Scientist: The target is an alpha-L-rhamnosidase C-terminal domain-containing protein from Streptomyces.

Target sequence: MRPGDAGYRPFTVRPDARTGVDWARTSIRTLRGRASVDWARSGDSLRLAVEVPVGAEAEVHVPAARRRDTTAPHWAEYVRSEPGHVVYRVPHGRWEFAAKAESG

Starting minibinder: STYRLIFEQDGEEKDLAEFFGFSLEVKSAEIKKVGNTVYVTAITVDGDELDFEINSKTPFTVKLN

The predicted pose of the binder on its target:
């Protein structure tokens, strides 16, 4: 069995900050625990809360232009920056991120 | 048979599954709108319980497809 074939990959959290959605709360309840993604827009900022069950990891794609436009938990590992998103990896737990909209 | 949850706003459609790396195809779902909030309760193809609450001041819909 190869990584990726049986769910060895971390799950991906990638909110679409360009939607007109003001906030969303999502969860999935499994036998191995609960995963959730909540986010809310407030003015020029976005808050993103992620719950990752024991035995899993997550890649969190924070909508931001640059790493310095994000606030990430101490335990989050910076992975890379992409156009429009900054990518972090977190282990199991509850994690909060914030991002500022790009300004001139 | 299985379904996908589709968000539509301003004439554009998006797959809600984009938020998760888990399977988000569902066997069934209930969708209710109360004011500006849509509530979705669904059962995934794996039998897990999936819940969404989505709020927007701009009109939108969520449907099974």
């Amino acid at each position: 069995m190869r990584p990726g074939d049986a769910g060895y990959r971390p799950f991906t959290v990638r909110p679409d900050a360009r939607t007109g959605v003001d906030w969303a709360r999502t969860s999935i309840r499994t036998l191995r625990g609960r995963a959730s993604v909540d986010w809310a827009r407030s003015g020029d900022s976005l808050r993103l809360a992620v719950e990752v069950p024991v035995g899993a990891e997550a890649e969190v794609h924070v909508p931001a232009a640059r790493r310095r436009d994000t606030t990430a938990p101490h335990w989050a590992e910076y992975v890379r920056s992409e156009p429009g998103h900054v990518v972090y990896r977190v282990p199991h737990g509850r994690w909060e991120f914030a991002a500022k909209a790009e300004s001139g | 048979s299985t379904y996908r949850l589709i968000f539509e706003q301003d004439g554009e459609e998006k797959d809600l599954a984009e938020f998760f790396g888990f399977s988000l195809e569902v066997k069934s779902a209930e969708i209710k709108k109360v004011g500006n909030t849509v509530y979705v309760t669904a059962i995934t193809v794996d039998g897990d319980e999936l819940d969404f609450e989505i709020n927007s001041k701009t009109p939108f819909t969520v449907k099974l497809n």

Colleague: Every structure and binding outcome here is a computed prediction, not a measurement.

Scientist: What happens with phenylalanine 19 to isoleucine, in the binder's helix?

Colleague: It is predicted to boost binding. Phe19 only grazes the target, whereas Ile19 rests against the target's Trp39 and makes backbone hydrogen bonds to it and to Asp16. The binder's Phe20 and Gly21 also gain backbone bonds to the target's Arg14. The smaller hydrophobic side chain probably lets this stretch settle closer. This design becomes the parent sequence.

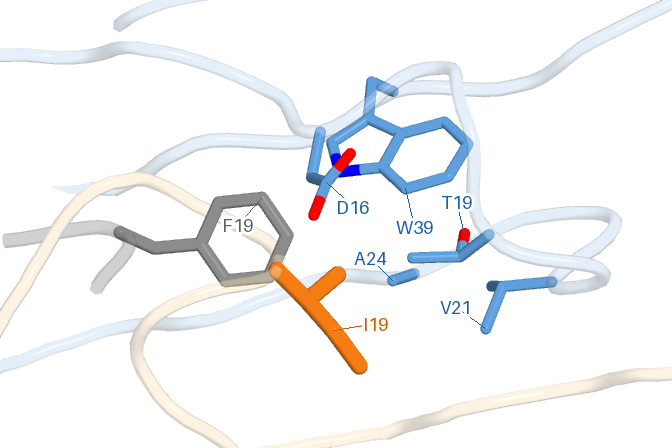
Phenylalanine 19 to isoleucine near target Asp16 and Trp39, with the old binder laid onto the new pose, the old side chain gray, the new one orange and target residues blue. Only one of the repeated predictions is pictured each time, with dashes for its possible hydrogen bonds; the text counts only contacts that most of the models share.

Scientist: And next door, phenylalanine 20 to alanine?

Colleague: Predicted binding is about the same, so Phe20 stays. Its ring lies against the target's Ala24, Arg25, Thr26, Val37 and Trp39, while alanine reaches only Thr26 and loses the backbone bond to Arg14. New contacts from the binder's Lys14, Glu18 and Ile19 may compensate, though Ile19 loses others.

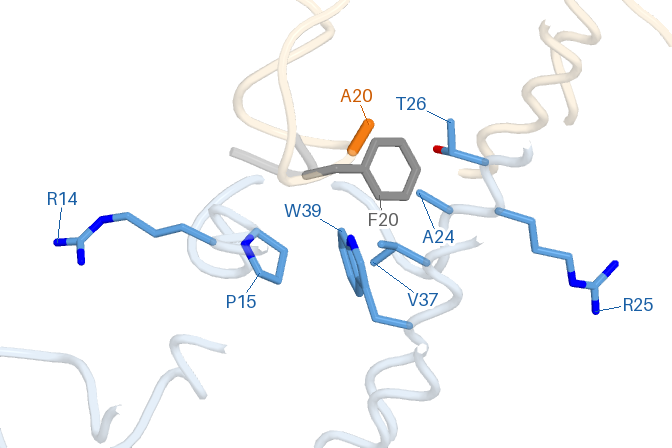
Phenylalanine 20 to alanine, with target Arg14, Thr26, Val37 and Trp39.

Scientist: How about lysine 57 to tyrosine, in a binder loop?

Colleague: That is predicted to diminish binding. Both residues make a backbone hydrogen bond to the target's Asp22, but lysine adds a salt bridge. Tyrosine can only lean against the aspartate, so the lost charge pairing is the likely cost. We keep Lys57.

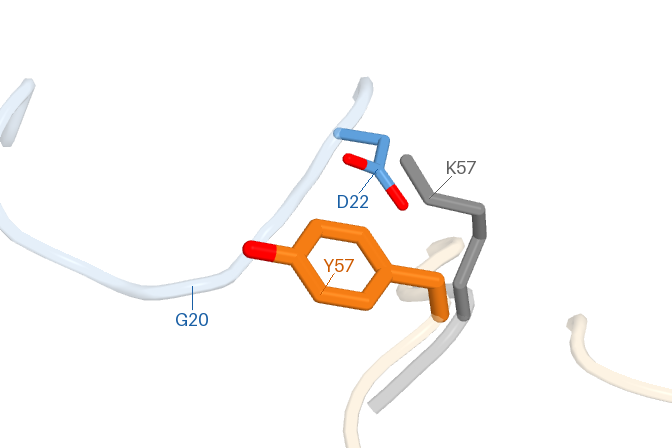
Lysine 57 to tyrosine, beside target Gly20 and Asp22.

Scientist: What does phenylalanine 52 to methionine do, in the binder's fifth strand?

Colleague: It leaves predicted binding essentially unchanged. Either side chain sits against the target's Thr26, which suggests that this contact needs some hydrophobic surface but no aromatic ring. The parent sequence retains Phe52.

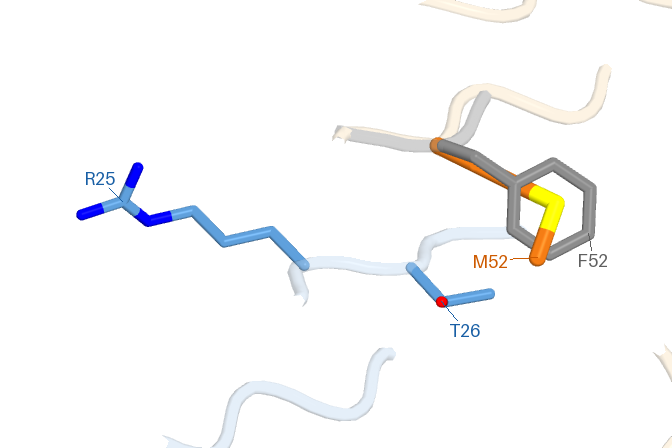
Phenylalanine 52 to methionine, near target Arg25 and Thr26.

Scientist: Take the second strand, with lysine 14 to isoleucine.

Colleague: The substitution is predicted to diminish binding and is dropped. Lys14 forms a salt bridge with the target's Asp16. Isoleucine, shorter and uncharged, hardly reaches Asp16 or Thr19, so it seems to give up an attraction for almost nothing.

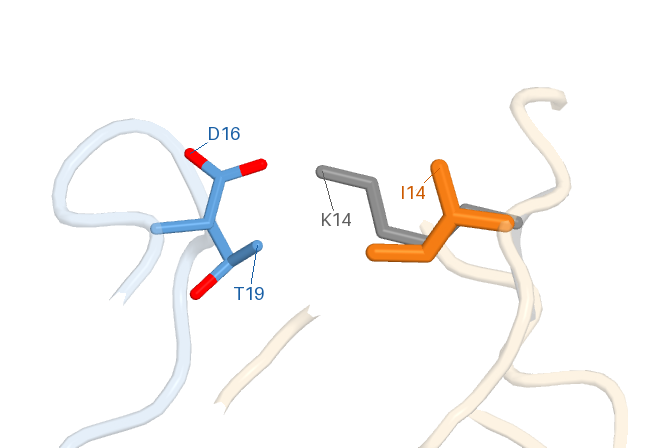
Lysine 14 to isoleucine, with target Asp16 and Thr19.

Scientist: And lysine 14 to histidine?

Colleague: This too is predicted to diminish binding. Histidine touches the target's Thr19, but it is mostly neutral and the salt bridge disappears. The binder's Ile19 also loses its hydrogen bond to Trp39, and Phe20 its contact with Arg25. Both replacements point to a need for positive charge near Asp16, so Lys14 stays.

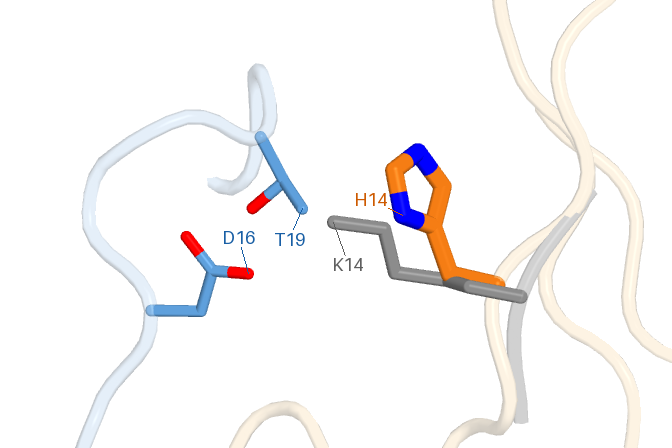
Lysine 14 to histidine, with target Asp16 and Thr19.

Scientist: What about phenylalanine 22 to histidine, in the loop after the helix?

Colleague: Binding is predicted to diminish, so it is set aside. Neither residue does more than brush the target around Thr12. The losses are nearby: the binder's Ile19 lets go of Trp39, and Phe20 of Arg25. A more polar ring may support the helix less well, making the effect indirect.

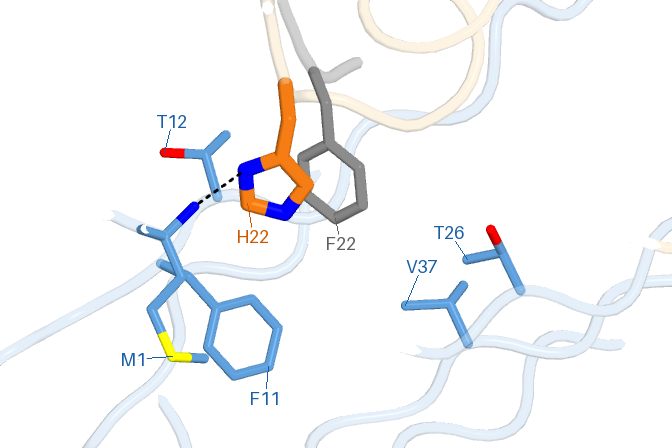
Phenylalanine 22 to histidine, near target Phe11, Thr12 and Thr26.

Scientist: Back in the fifth strand, how does leucine 50 to isoleucine fare?

Colleague: It is predicted to boost binding, and Ile50 joins Ile19 in the parent sequence. Both leucine and isoleucine lie against the target's Ile28, so the contacts don't explain the gain. Isoleucine branches at its beta carbon and favors strands, which might steady the binder where it pairs with the target.

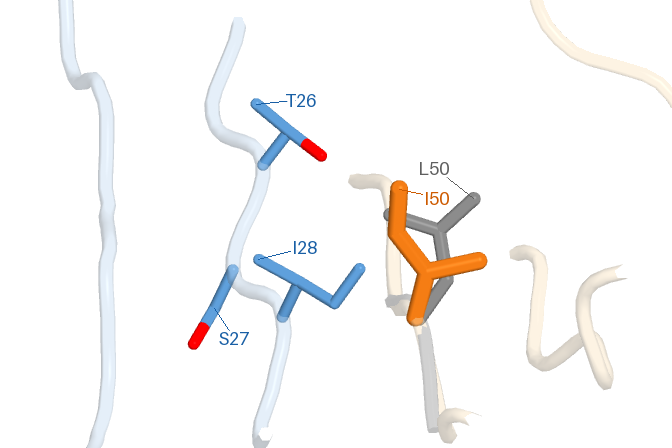
Leucine 50 to isoleucine, beside target Thr26, Ser27 and Ile28.

Scientist: Further along that strand, asparagine 55 to histidine?

Colleague: Predicted binding holds roughly level. Both residues make backbone bonds with the target's Asp22 and Trp23 and touch the tryptophan. Histidine trades a further hydrogen bond to Trp23 for one to Asp22, which it also rests against. That looks like an even exchange, and Asn55 remains.

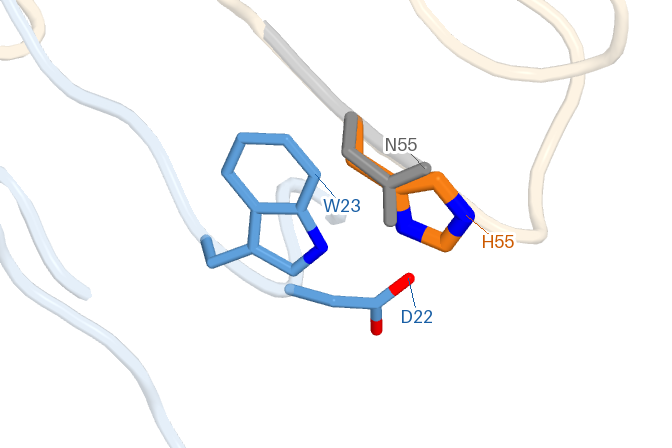
Asparagine 55 to histidine, with target Asp22 and Trp23.

Scientist: Does aspartate 51 to serine change anything?

Colleague: Very little, by the prediction, and it isn't adopted. The hydrogen bonds to the target's Thr26 and Ser27 come from the binder's backbone, and serine preserves them. The negative charge appears dispensable here.

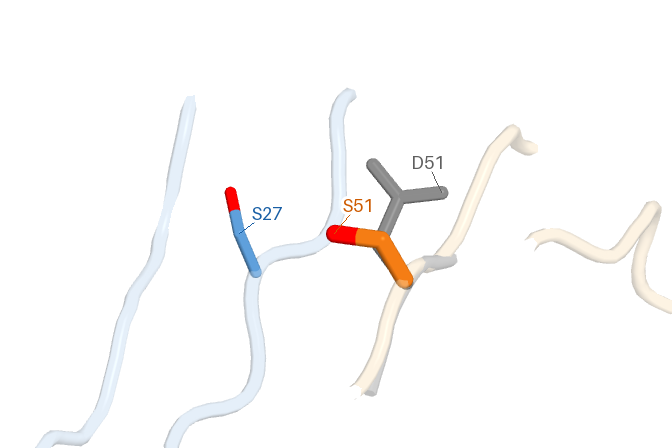
Aspartate 51 to serine, opposite target Ser27.

Scientist: What about glutamate 49 to glutamine?

Colleague: Again, predicted binding is about level. Glutamine keeps the backbone bond with the target's Arg29 but loses the salt bridge to it. A new bridge between the binder's Asp46 and the target's Arg2 may offset that, or the original may contribute little. Glu49 stays.

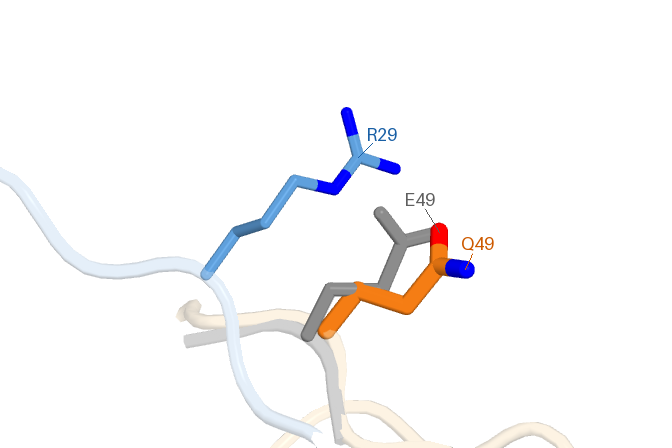
Glutamate 49 to glutamine, opposite target Arg29.

Scientist: Returning to the helix, what comes of isoleucine 19 to asparagine?

Colleague: It is predicted to diminish binding sharply. Asparagine hydrogen bonds to the backbone of the target's Asp16 but has no contact with Trp39, and the binder's Phe20 and Gly21 lose their bonds to Arg14. New contacts with the target's Thr12, Thr19 and Ile28 don't make up for it. Since isoleucine also outdoes phenylalanine, the site seems to suit a compact hydrophobic residue. We keep Ile19.

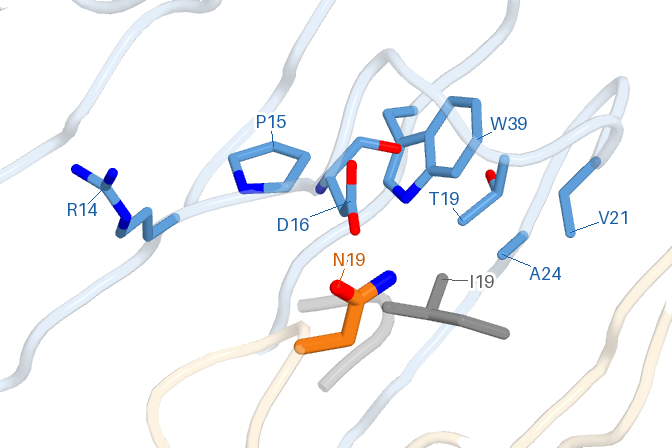
Isoleucine 19 to asparagine, with target Arg14, Asp16 and Trp39.

Scientist: And phenylalanine 20 to methionine?

Colleague: That is also predicted to diminish binding greatly. Methionine still reaches the target's Ala24, Arg25 and Thr26, but loses Val37, Trp39 and the backbone bond to Arg14. The binder's Lys14 also comes close to the like-charged Arg18 of the target, which may hurt. Lost packing alone can't be the reason, because alanine loses more and is tolerated. Phe20 stays.

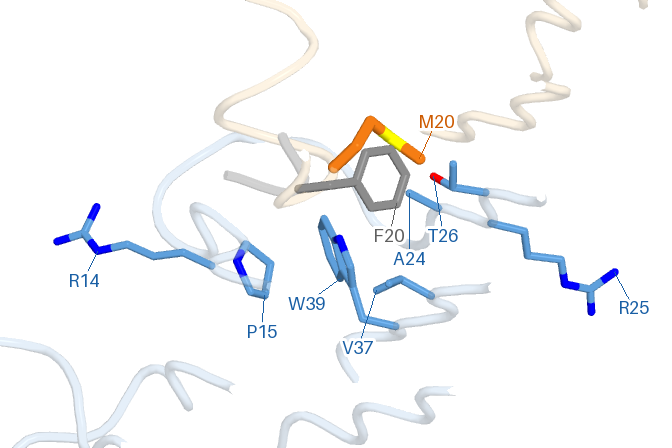
Phenylalanine 20 to methionine, with target Ala24, Arg25, Thr26, Val37 and Trp39.

Scientist: How does aspartate 51 to isoleucine turn out?

Colleague: Binding is predicted to stay much the same, so the parent sequence stands. The backbone bonds to the target's Thr26 and Ser27 persist. With acidic, small polar and hydrophobic residues all performing alike, this position seems to work through its main chain.

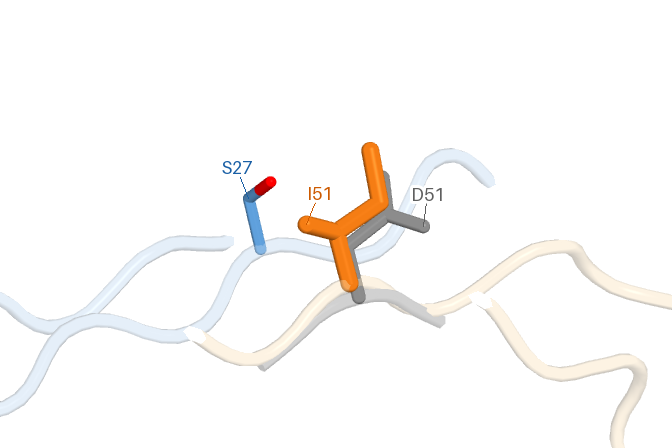
Aspartate 51 to isoleucine, opposite target Ser27.

Scientist: What about phenylalanine 22 to tryptophan?

Colleague: It makes no real difference to predicted binding. Phe22 just skims the target's Thr26, whereas tryptophan meets Arg2, Pro3, Thr26 and Val37 and hydrogen bonds to the backbone of Thr12. The binder's Asp46 gains a salt bridge with the target's Arg2 but also nears its like-charged Asp5. Extra contacts need not bring a gain, and we keep Phe22.

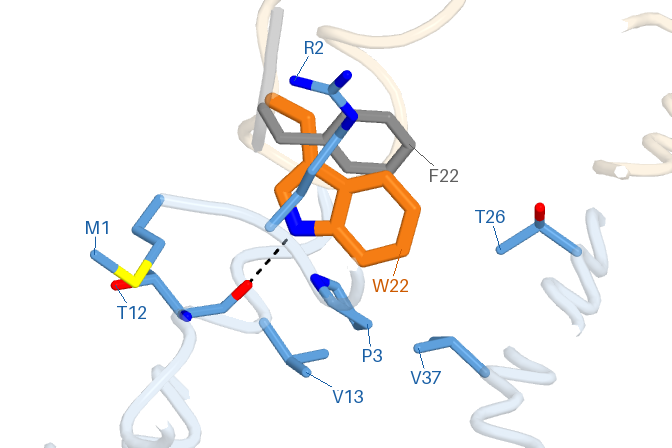
Phenylalanine 22 to tryptophan, with target Arg2, Pro3, Thr12, Thr26 and Val37.

Scientist: In the fourth strand, threonine 37 to leucine?

Colleague: The prediction is about even, and Thr37 remains. Both side chains rest on the target's Trp23. The binder's Ser56 gains a contact with Val21 while Asn55 loses a hydrogen bond to Trp23, and these may cancel.

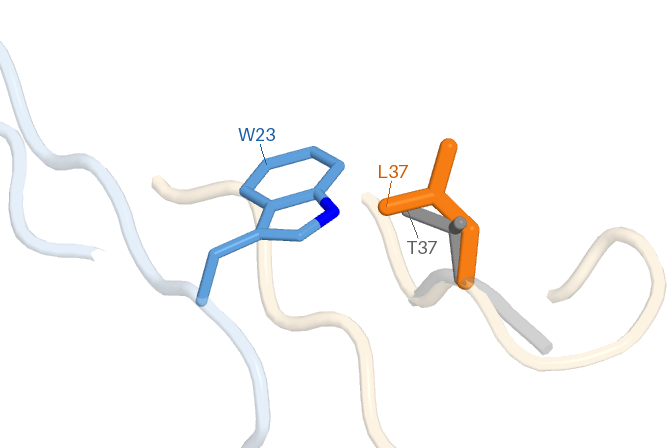
Threonine 37 to leucine, beside target Trp23.

Scientist: What does glutamate 53 to proline do, in the fifth strand?

Colleague: It is predicted to diminish binding severely and is discarded. Proline still touches the target's Trp23 and Arg25 and keeps a backbone bond with Arg25, but the salt bridge to that arginine goes. The binder's Ile19 and Asp51 also lose hydrogen bonds to Trp39 and Thr26. Proline has a constrained backbone and no amide hydrogen, so it may distort the strand. This trial can't separate that from the lost charge.

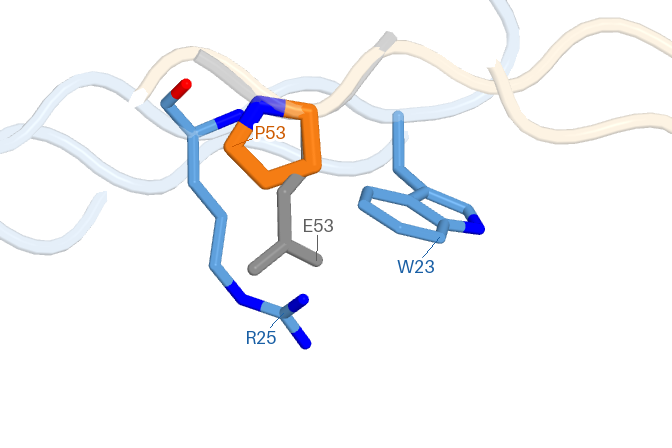
Glutamate 53 to proline, with target Trp23 and Arg25.

Scientist: And its neighbor, isoleucine 54 to aspartate?

Colleague: Here too, binding is predicted to diminish steeply. Ile54 covers the target's Val21 and Ala24, while aspartate touches only Ala24. The binder's Phe7 also loses Val21, and Gln9 loses Gly20, despite new hydrogen bonds from Asn55 and Lys57. A charge probably disrupts this hydrophobic cluster, so Ile54 stays.

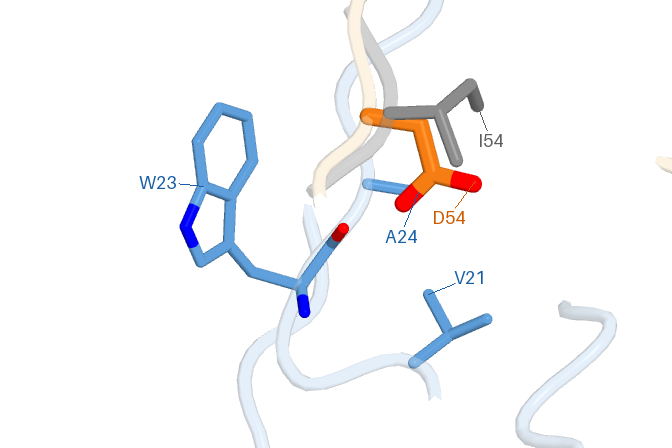
Isoleucine 54 to aspartate, with target Val21, Trp23 and Ala24.

Scientist: What happens with aspartate 48 to glutamine?

Colleague: Predicted binding scarcely moves, and Asp48 is retained. Glutamine keeps the contact with the target's Ile28 but not Thr30, and the binder's Glu49 loses its backbone bond with Arg29. This end of the strand seems forgiving.

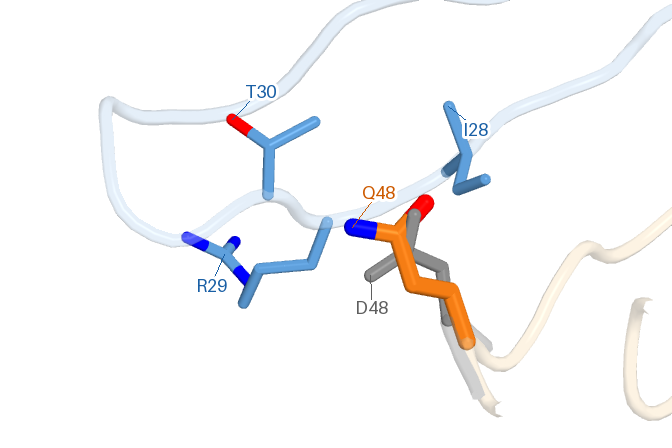
Aspartate 48 to glutamine, near target Ile28, Arg29 and Thr30.

Scientist: Which design comes out best overall?

Colleague: The one carrying phenylalanine 19 to isoleucine and leucine 50 to isoleucine. It is predicted to bind far better than the starting design, with a confidently modelled interface.

Final sequence: STYRLIFEQDGEEKDLAEIFGFSLEVKSAEIKKVGNTVYVTAITVDGDEIDFEINSKTPFTVKLN

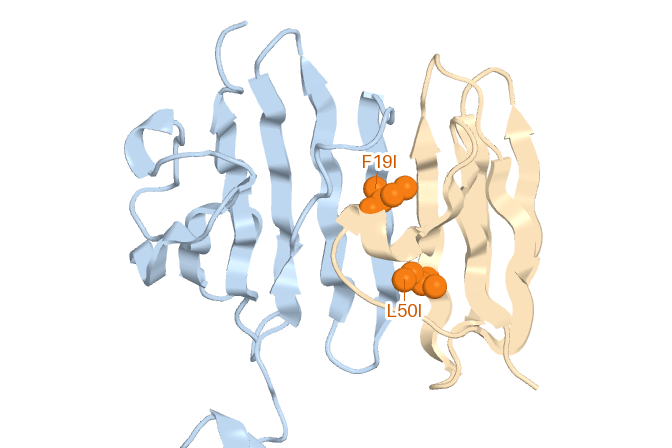
The final complex, with the target pale blue, the binder pale orange and the side chains that differ from the start as orange spheres.

Scientist: So what does this target want from a binder?

Colleague: The predictions favor a strand, binder residues 49 to 55, paired along the target's backbone from Asp22 to Arg29. It does best with isoleucine at 50 against the target's Ile28, a hydrophobic residue at 54 over Val21 and Ala24, and glutamate rather than proline at 53, facing Arg25.

Beside that strand, they favor a compact hydrophobic residue at binder position 19 against the target's Trp39, with the backbone of 20 and 21 bonded to Arg14. Phenylalanine suits 20, although alanine is tolerated, and phenylalanine or tryptophan suits 22. Lysines at 14 and 57 supply positive charge for the target's Asp16 and Asp22.

Binder positions 37, 48, 49, 51, 52 and 55 accept the substitutions tried without a predicted gain. The changes to avoid are removing either lysine's charge, asparagine or a return to phenylalanine at 19, methionine at 20, histidine at 22, proline at 53 and aspartate at 54.